The target is nodulation protein NodN, from bacteria.

Target sequence: MTTPSITKLLTWKKNKEWTSKWFQVDQELINSFAKVTHDNQYIHIDPNKAKDTEYGTTIAHGFLTMSLLSAMYYDAIPQIEGLKMGINIGFDRLRFLAPVKSTDKIRGVFKLSKITEKSPDVIKLTWSTKVEIEGNAKPALLAIWIERQYF

Starting minibinder sequence: NFPIGKLVDLDKKDMIKASKQLKADIQSGGTKYSKQEYEDLEFILYFLKINHNEQNDPQDSEEERATSKELQKVLADFIAVVRKLL

In silico complex, binder last:
């Protein structure tokens, strides 16, 4: 009632893009993700072996980069008054395009591409999503990200 | 071969030009990608179509609105071509 959330979100759709701060990806972060996901492939966790690959160093798991989307989103996107809960619904499509090295910084770039009102209290949002790598013209990933917001 | 990831960072006018040229090169047999590269291209074109699906903004000039409409048509036509190759 107090916030016509659709009206506010329509003004956001006029904005071209929302960009997060840069996030440092380092070996400690990658090692932690490897431990919790049990993905200990040498390209992620063994700098000595990874230096002999085409990447020259260890690289982040693609899923680590994807998992950091939440942090990038909360940094980039203003919080809407009255929001009770946001639920990650998933991706229409997601593709990993460039490796993220253990020395890279990444950031999220988000554009609100579609708003669907399911009910006065439930709104589905579709975000065009890019993860940039500092100093690299090729993005780490592109995605069409879907969430549901409850008010 | 044109590096297909480059499309992502072009402004709209350059994106239109590059997309038209690449589509023509593919249709004429002048450029041939691997199956995986065509899959990546299909996704990139789909992403760009969604990303640039902008409604008319009252602050846009007539030229900006026309460019956006042309980009949508060019991307849709190119997607159709790429999908037939998959």
């Amino acid at each position: 009632m107090t916030t016509p959330s659709i009206t506010k979100l329509l003004t956001w759709k006029k904005n071209k893009e929302w960009t997060s701060k840069w996030f440092q990806v380092d070996q400690e972060l990658i090692n932690s993700f490897a431990k919790v996901t049990h993905d200990n492939q040498y390209i992620h966790i063994d700098p000595n072996k990874a230096k002999d690959t085409e990447y020259g160093t260890t690289i982040a798991h693609g899923f680590l980069t994807m998992s950091l989307l939440s942090a990038m989103y909360y940094d980039a996107i203003p919080q809407i008054e009255g929001l009770k809960m946001g639920i990650n619904i998933g991706f229409d499509r997601l593709r990993f395009l460039a490796p993220v090295k253990s020395t890279d910084k990444i950031r999220g770039v988000f554009k609100l591409s579609k708003i669907t009102e399911k009910s006065p209290d439930v709104i589905k949002l579709t975000w065009s999503t890019k993860v940039e790598i500092e100093g690299n013209a090729k993005p780490a990933l592109l995605a069409i990200w879907i969430e549901r917001q409850y008010f | 071969n044109f590096p297909i990831g480059k499309l992502v960072d072009l402004d709209k006018k350059d994106m239109i030009k590059a997309s038209k040229q690449l589509k023509a090169d593919i249709q004429s047999g002048g450029t041939k990608y691997s199956k995986q590269e065509y899959e990546d291209l299909e996704f990139i074109l789909y992403f760009l179509k969604i990303n640039h699906n902008e409604q008319n903004d009252p602050q846009d000039s007539e030229e900006e609105r026309a460019t956006s409409k042309e980009l949508q048509k060019v991307l849709a036509d190119f997607i159709a071509v790429v999908r037939k190759l998959l």

All structures here are computer models, and every effect on binding is predicted from them rather than measured.

Q: What does p.Arg83Tyr do in helix 4 of the binder?

A: Predicted binding is essentially unchanged from the template, meaning the best design so far, which at this point is the starting one. Arg83 sits near the like-charged target Arg93, while tyrosine makes no lasting contact. Binder Glu42 also loses its salt bridge to Arg93, which may cancel any relief from repulsion. The replacement is not kept.

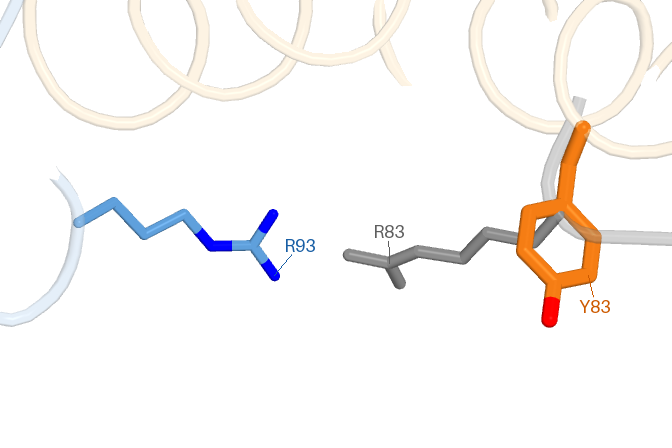
Binder replacement p.Arg83Tyr, with the old side chain in gray, the new one in orange and target Arg93 in blue. The close-ups each come from a single predicted structure, whose polar contacts are dashed; a bond that most other predictions lack is treated as absent in the text.

Q: How does p.Asn51Asp, in the binder's helix 3, compare?

A: It comes out level in the prediction, so the template stands. Like asparagine, aspartate rests against target Ser128 and forms a backbone hydrogen bond with target Lys111. It adds a hydrogen bond to Ser128, but the salt bridge between binder Glu42 and target Arg93 disappears, possibly making this an even trade.

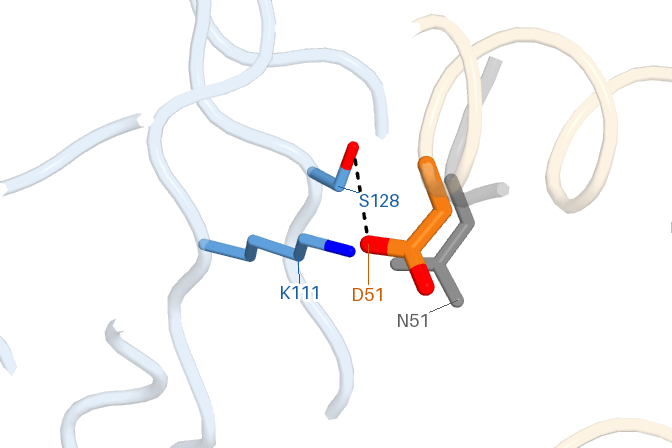
The site of p.Asn51Asp, with target Lys111 and Ser128.

Q: What happens with p.Asp60Phe, in a binder loop?

A: Predicted binding is greatly improved. Asp60 has no stable partner, whereas the phenylalanine ring lies against target Lys14, whose long hydrocarbon stem can suit a nonpolar neighbour. Nearby, binder Asp57 gains a salt bridge to target Lys13, and binder Gln59 settles against target Leu10 and hydrogen-bonds to its backbone. The benefit may therefore come from the whole loop engaging. This variant becomes the template.

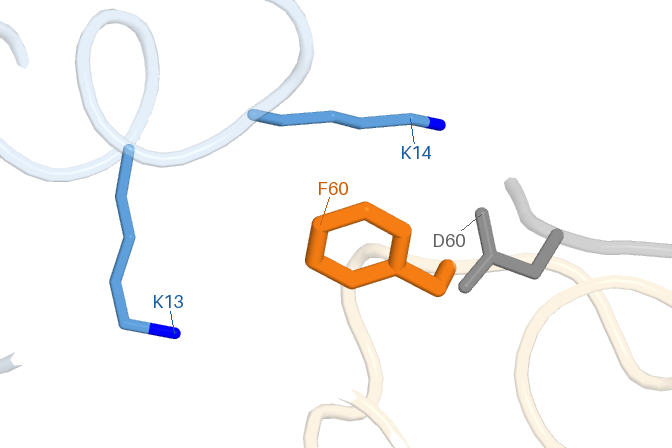
Target Lys13 and Lys14 around p.Asp60Phe, with the old binder overlaid on the new pose.

Q: What is the effect of p.Tyr46Gly in helix 3?

A: The variant comes out ahead in the prediction and is carried forward. Tyr46 hydrogen-bonds to target Asp92 and leans on target Arg93, which glycine only grazes. Binder Ile50 now meets Arg93, but binder Glu39 and Glu42 lose their salt bridges to target Arg95 and Arg93, and binder Phe47 leaves target Thr129. Removing the bulky ring may let the helix seat differently, though the contacts do not readily explain the gain.

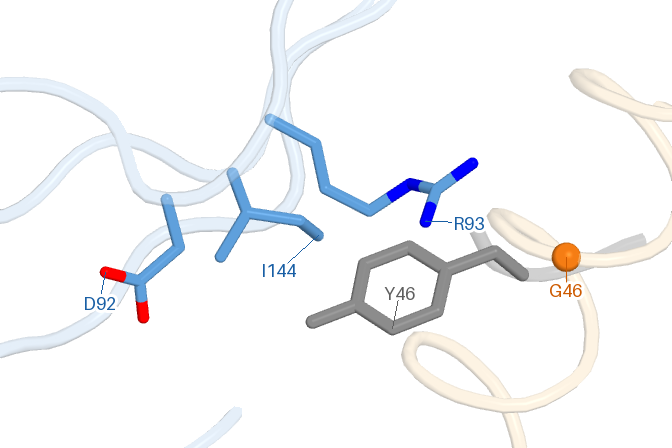
A view of p.Tyr46Gly with target Asp92, Arg93 and Ile144.

Q: How does the binder fare with p.Phe47Thr, one position along?

A: This replacement is predicted to be harmless but no help, and Phe47 stays. The ring covers Ser128, Leu142, Ala143 and Ile144 on the target's strands. Of these, threonine reaches only Leu142 and Ile144, and binder Asn51 and Glu54 lose their bonds to target Lys111. New hydrogen bonds to target Arg93, from Thr47 and through a backbone contact with binder Phe43, may compensate.

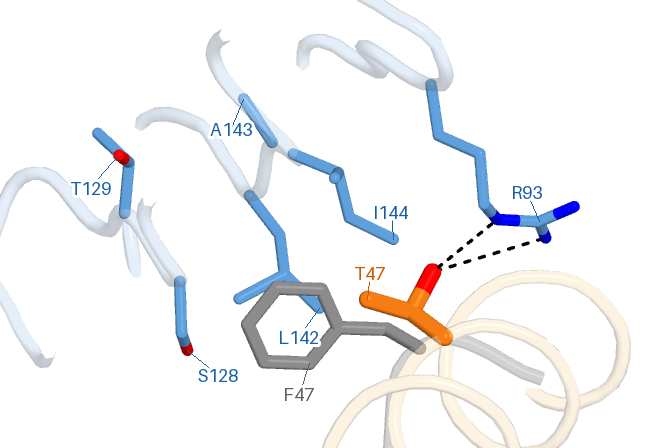
Target Arg93, Ser128, Thr129, Leu142, Ala143 and Ile144 around p.Phe47Thr.

Q: What does p.Phe60Met do in the loop?

A: It comes out behind in the prediction. Methionine is also nonpolar, but it fails to maintain the contact that the ring makes with target Lys14. A flexible chain may settle there less readily than a flat ring, although that loss alone need not account for the result. The template retains Phe60.

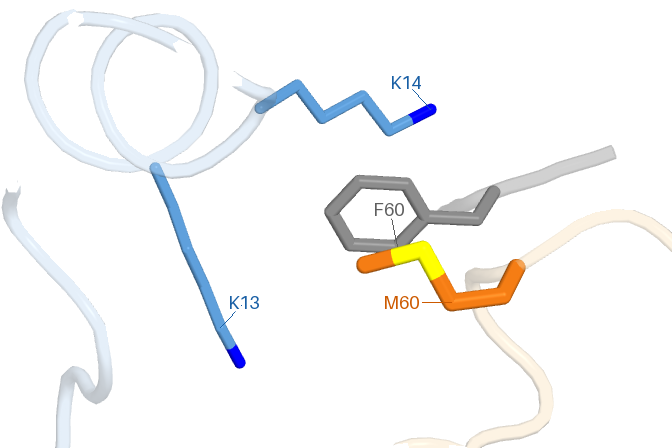
The loop replacement p.Phe60Met, with target Lys13 and Lys14.

Q: How does p.Lys6Arg, in helix 1, compare?

A: Predicted binding stays about the same, and Lys6 remains. Both side chains are long and positive, and both merely brush Ala137 in a target loop, so arginine seems to have little to add. Binder Ile50 loses contact with target Arg93 at no evident cost.

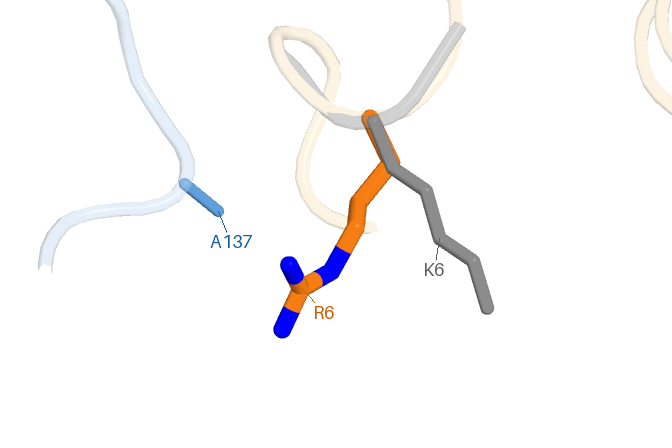
A close view of p.Lys6Arg and target Ala137.

Q: What about p.Val8Leu, in the same helix?

A: It is predicted to be harmless, with no advantage. Valine lies against target Lys130 and Leu142, while the longer leucine keeps Leu142 and exchanges Lys130 for target Pro139. One patch of nonpolar packing appears to substitute for another. The template keeps Val8.

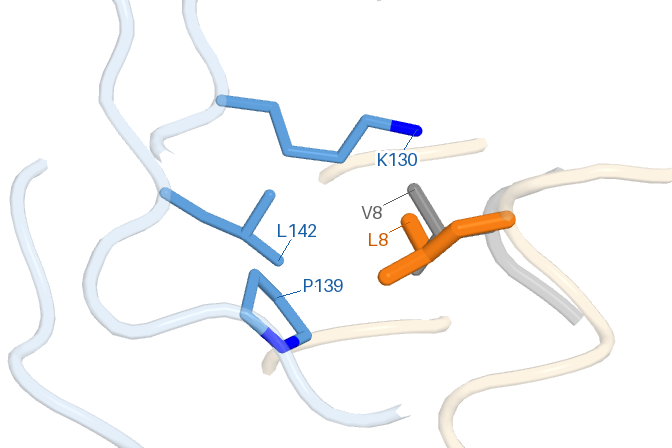
The site of p.Val8Leu, with target Lys130, Pro139 and Leu142.

Q: What follows from p.Asp57Asn in the binder's loop?

A: Predicted binding is reduced. Asp57 forms a salt bridge with Lys13 on a target helix, whereas asparagine hardly reaches that residue. Because the two side chains are nearly the same size and shape, the negative charge is the likely reason aspartate suits this spot. Asp57 is retained.

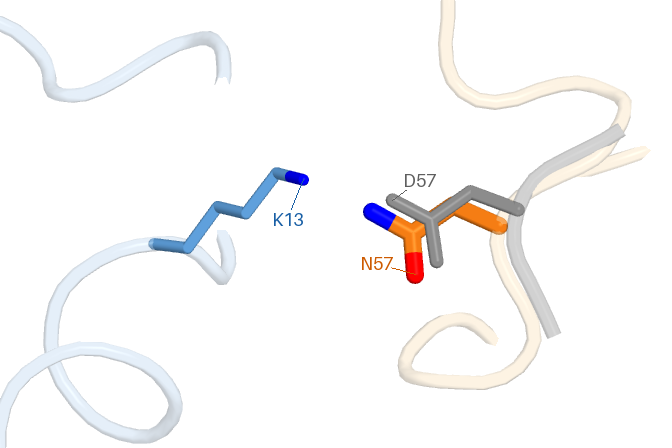
Binder replacement p.Asp57Asn beside target Lys13.

Q: What is the effect of p.Ile44Tyr in helix 3?

A: The variant falls far behind in the prediction and is dropped. Isoleucine only skims target Leu97 and Leu142. Tyrosine presses against both, while binder Asp40 loses its own contact with Leu97. The large ring and its polar hydroxyl may be hard to accommodate in this nonpolar space, so closer contact need not mean a better fit.

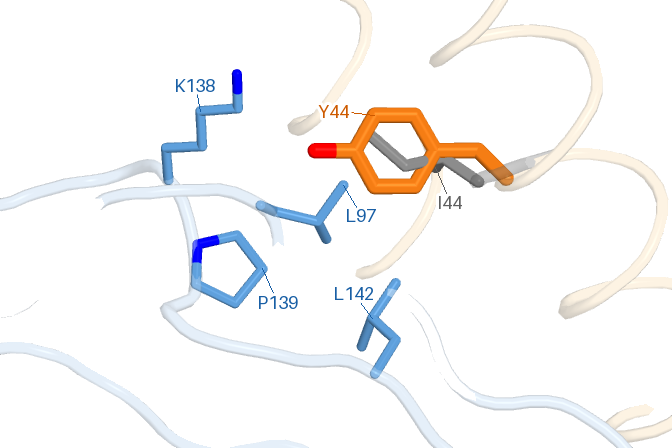
Target Leu97, Lys138, Pro139 and Leu142 around p.Ile44Tyr.

Q: How does p.Phe47Val fare in that helix?

A: It is predicted to be harmful, so Phe47 remains. Valine keeps target Leu142 and Ile144 and touches target Arg93, but gives up Ser128 and Ala143. Binder Asn51 and Glu54 also lose their bonds to target Lys111. The similarly sized threonine has the same losses without the penalty, which suggests that its hydrogen bonding to Arg93 offers compensation that valine cannot.

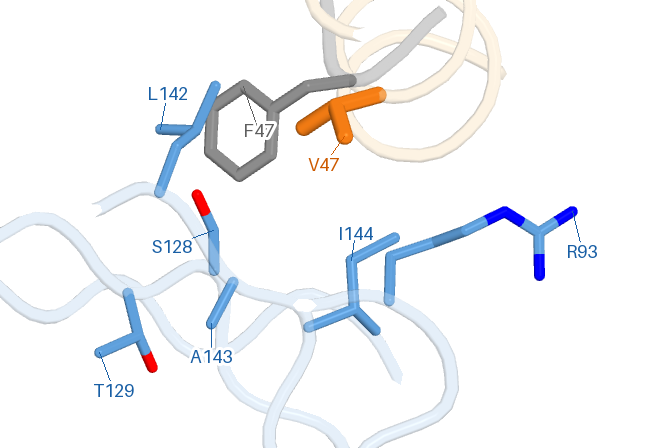
A view of p.Phe47Val with target Arg93, Ser128, Thr129, Leu142, Ala143 and Ile144.

Q: What happens with p.Ile50Leu, a turn further along?

A: The prediction puts this variant behind, and it is set aside. Both isomers contact target Arg93 and Ile144, so the visible differences lie with the neighbours: binder Phe47 leaves target Ser128, and binder Asn51 loses its backbone hydrogen bond with target Lys111. Moving the side chain's branch point may shift how this stretch of helix lies on the strands.

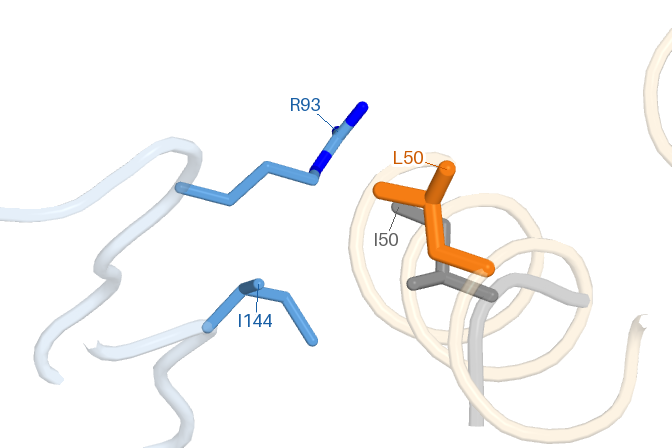
The site of p.Ile50Leu, with target Arg93 and Ile144.

Q: What does p.Phe43Gln do in helix 3?

A: Predicted binding is sharply reduced. Phe43 spreads across target Arg93, Leu94, Arg95 and Leu142. Glutamine hydrogen-bonds to both arginines and rests on Arg95 and target Leu97, but abandons Leu94 and Leu142. Binder Phe47 and Asn51 also stop packing against target Ser128, and Asn51 loses its backbone bond with target Lys111. The new polar bonds apparently cannot replace a broad ring that helps seat the helix. Phe43 stays.

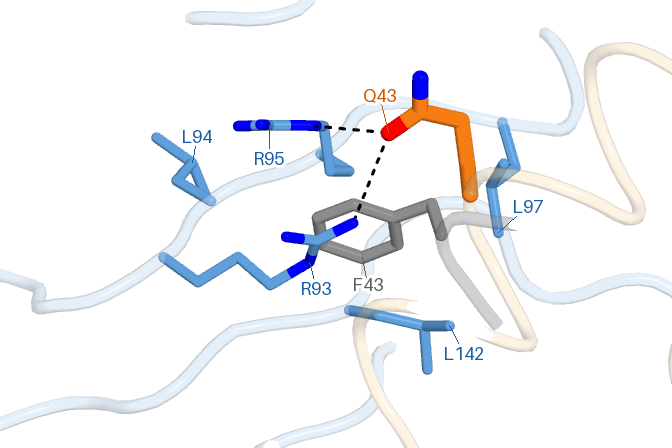
Target Arg93, Leu94, Arg95, Leu97 and Leu142 around p.Phe43Gln.

Q: How does p.Asp40Tyr, a turn earlier, compare?

A: It is predicted to be very harmful and is not adopted. Both residues touch target Leu97, but only aspartate forms a salt bridge with target Lys138. Binder Val8 also comes away from target Leu142, and binder Phe47 from target Ser128. The lost charge and added bulk probably outweigh any relief from binder Asp9 no longer lying near the like-charged target Glu132.

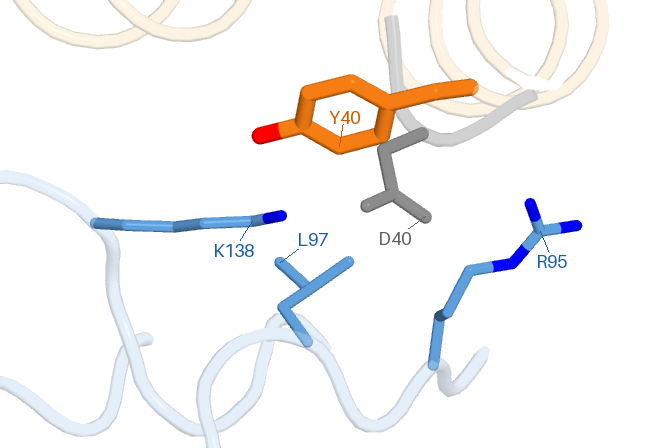
A view of p.Asp40Tyr with target Arg95, Leu97 and Lys138.

Q: What follows from p.Asn51Lys in helix 3?

A: The replacement is predicted to be helpful and joins the template. Lysine gives up asparagine's hydrogen bonds with target Lys111 and Ser128, yet lies against both residues and forms a salt bridge with Glu17 in a target loop. Binder Phe47 also regains target Thr129. Length and positive charge together probably matter, since the short, negative aspartate brings no gain here.

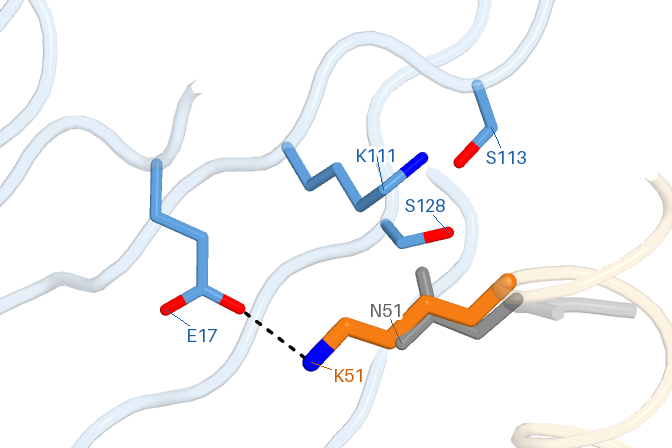
The site of p.Asn51Lys, with target Glu17, Lys111, Ser113 and Ser128.

Q: What is the effect of p.Gly30Lys, in a binder loop?

A: Predicted binding is effectively unchanged. Neither glycine nor lysine has a lasting contact with the target, so the added charge presumably lies too far away to find a partner. Gly30 stays in the template.

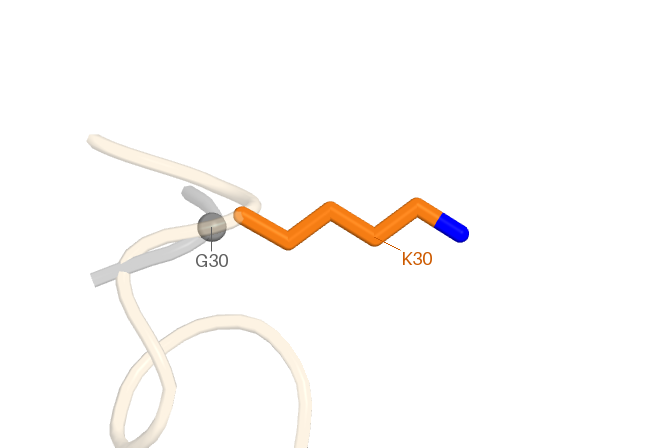
Binder replacement p.Gly30Lys, with no target residue near enough to draw.

Q: What about p.Lys73Glu in helix 4?

A: The variant and the template come out about even in the prediction, and Lys73 is kept. Reversing a charge is a substantial chemical change, but neither side chain engages the target, which probably explains why the interface tolerates it.

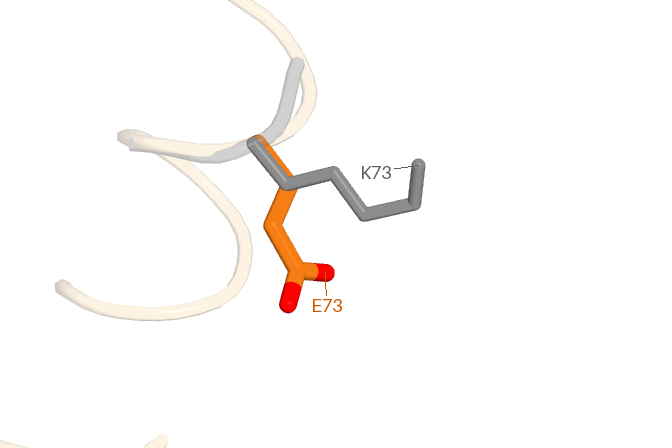
A close view of p.Lys73Glu, with no target residue within drawing range.

Q: How does the binder fare with p.Asp40Leu in helix 3?

A: It comes out behind in the prediction. In the current template, Asp40 forms salt bridges with target Arg95 and Lys138 and touches target Leu97. Leucine preserves only the Leu97 contact. Binder Lys51 gains a backbone hydrogen bond with target Ser113, but binder Lys6 and Phe47 part from target Ala137 and Thr129, respectively. As with tyrosine, losing the negative charge is the likely cost, and Asp40 remains.

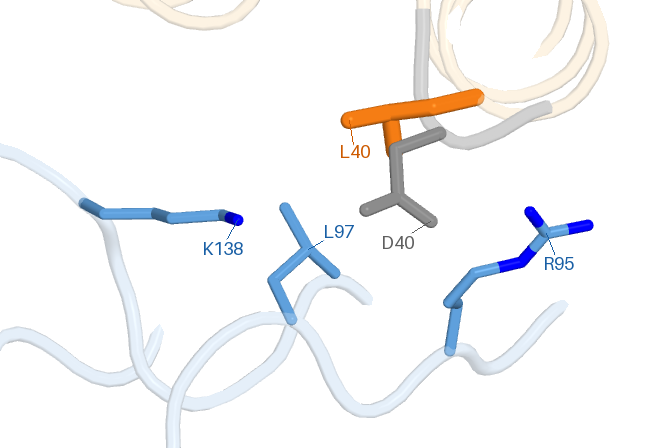
Target Arg95, Leu97 and Lys138 around p.Asp40Leu.

Q: What does p.Phe60Val do in the loop?

A: It is predicted to be harmless, though no improvement, so Phe60 stays. Valine lacks the ring's contact with target Lys14. Methionine lacks it too and is predicted to be harmful, albeit in an earlier template. The contacts do not explain this difference, and they give no grounds for calling the ring essential.

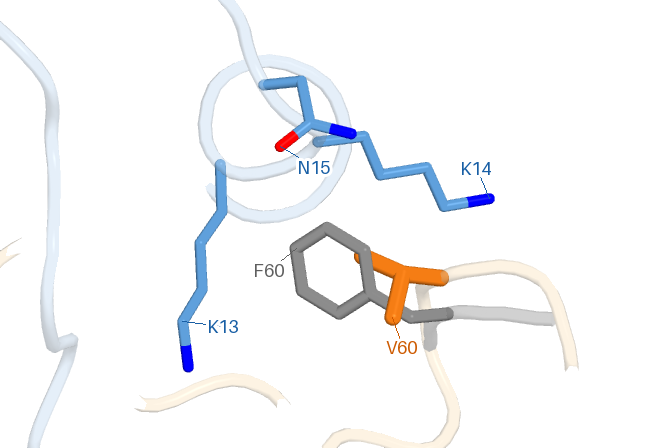
The loop replacement p.Phe60Val, with target Lys13, Lys14 and Asn15.

Q: Which design ranks highest overall?

A: The variant carrying p.Tyr46Gly/p.Asn51Lys/p.Asp60Phe does. Its predicted binding is greatly improved over the start, and its interface is modelled with confidence.

Its sequence is: NFPIGKLVDLDKKDMIKASKQLKADIQSGGTKYSKQEYEDLEFILGFLKIKHNEQNDPQFSEEERATSKELQKVLADFIAVVRKLL

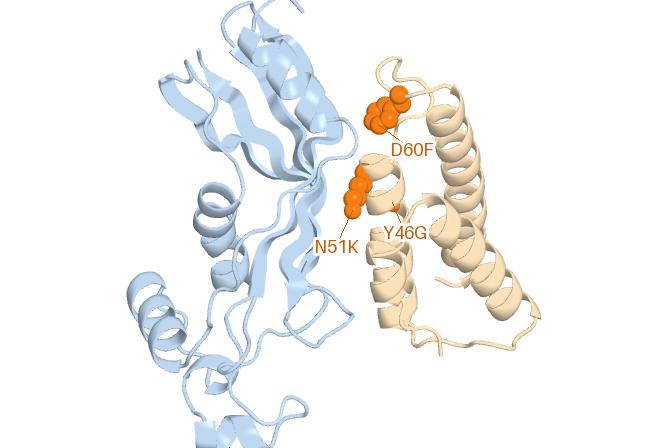
The whole final complex, with the target in pale blue, the binder in pale orange and the side chains that differ from the start as orange spheres.

Q: What does this target want from a binder?

A: The predictions favor a helix that lays nonpolar side chains across the target's strands. Binder Phe43 supplies a broad ring over target Arg93 to Arg95 and Leu142, binder Phe47 covers target Ser128, Thr129 and Leu142 to Ile144, and binder Ile50 meets target Arg93 and Ile144. Threonine is tolerated at binder position 47. Beside this core, less bulk is preferred, with isoleucine at 44 and glycine at 46 each ranking above tyrosine.

Around the core, the predictions favor matched charges: binder Asp40 with target Arg95 and Lys138, binder Lys51 with target Glu17, and binder Asp57 with target Lys13. At binder position 60, phenylalanine is much preferred to aspartate, and valine can stand in for it. Replacements tried at binder positions 6, 8, 30, 73 and 83 make little predicted difference. The changes to avoid in the binder are removing the negative charge at 40 or 57, trading the ring at 43 for glutamine, crowding 44 with tyrosine, and the seemingly mild nonpolar exchanges to valine at 47, leucine at 50 or methionine at 60.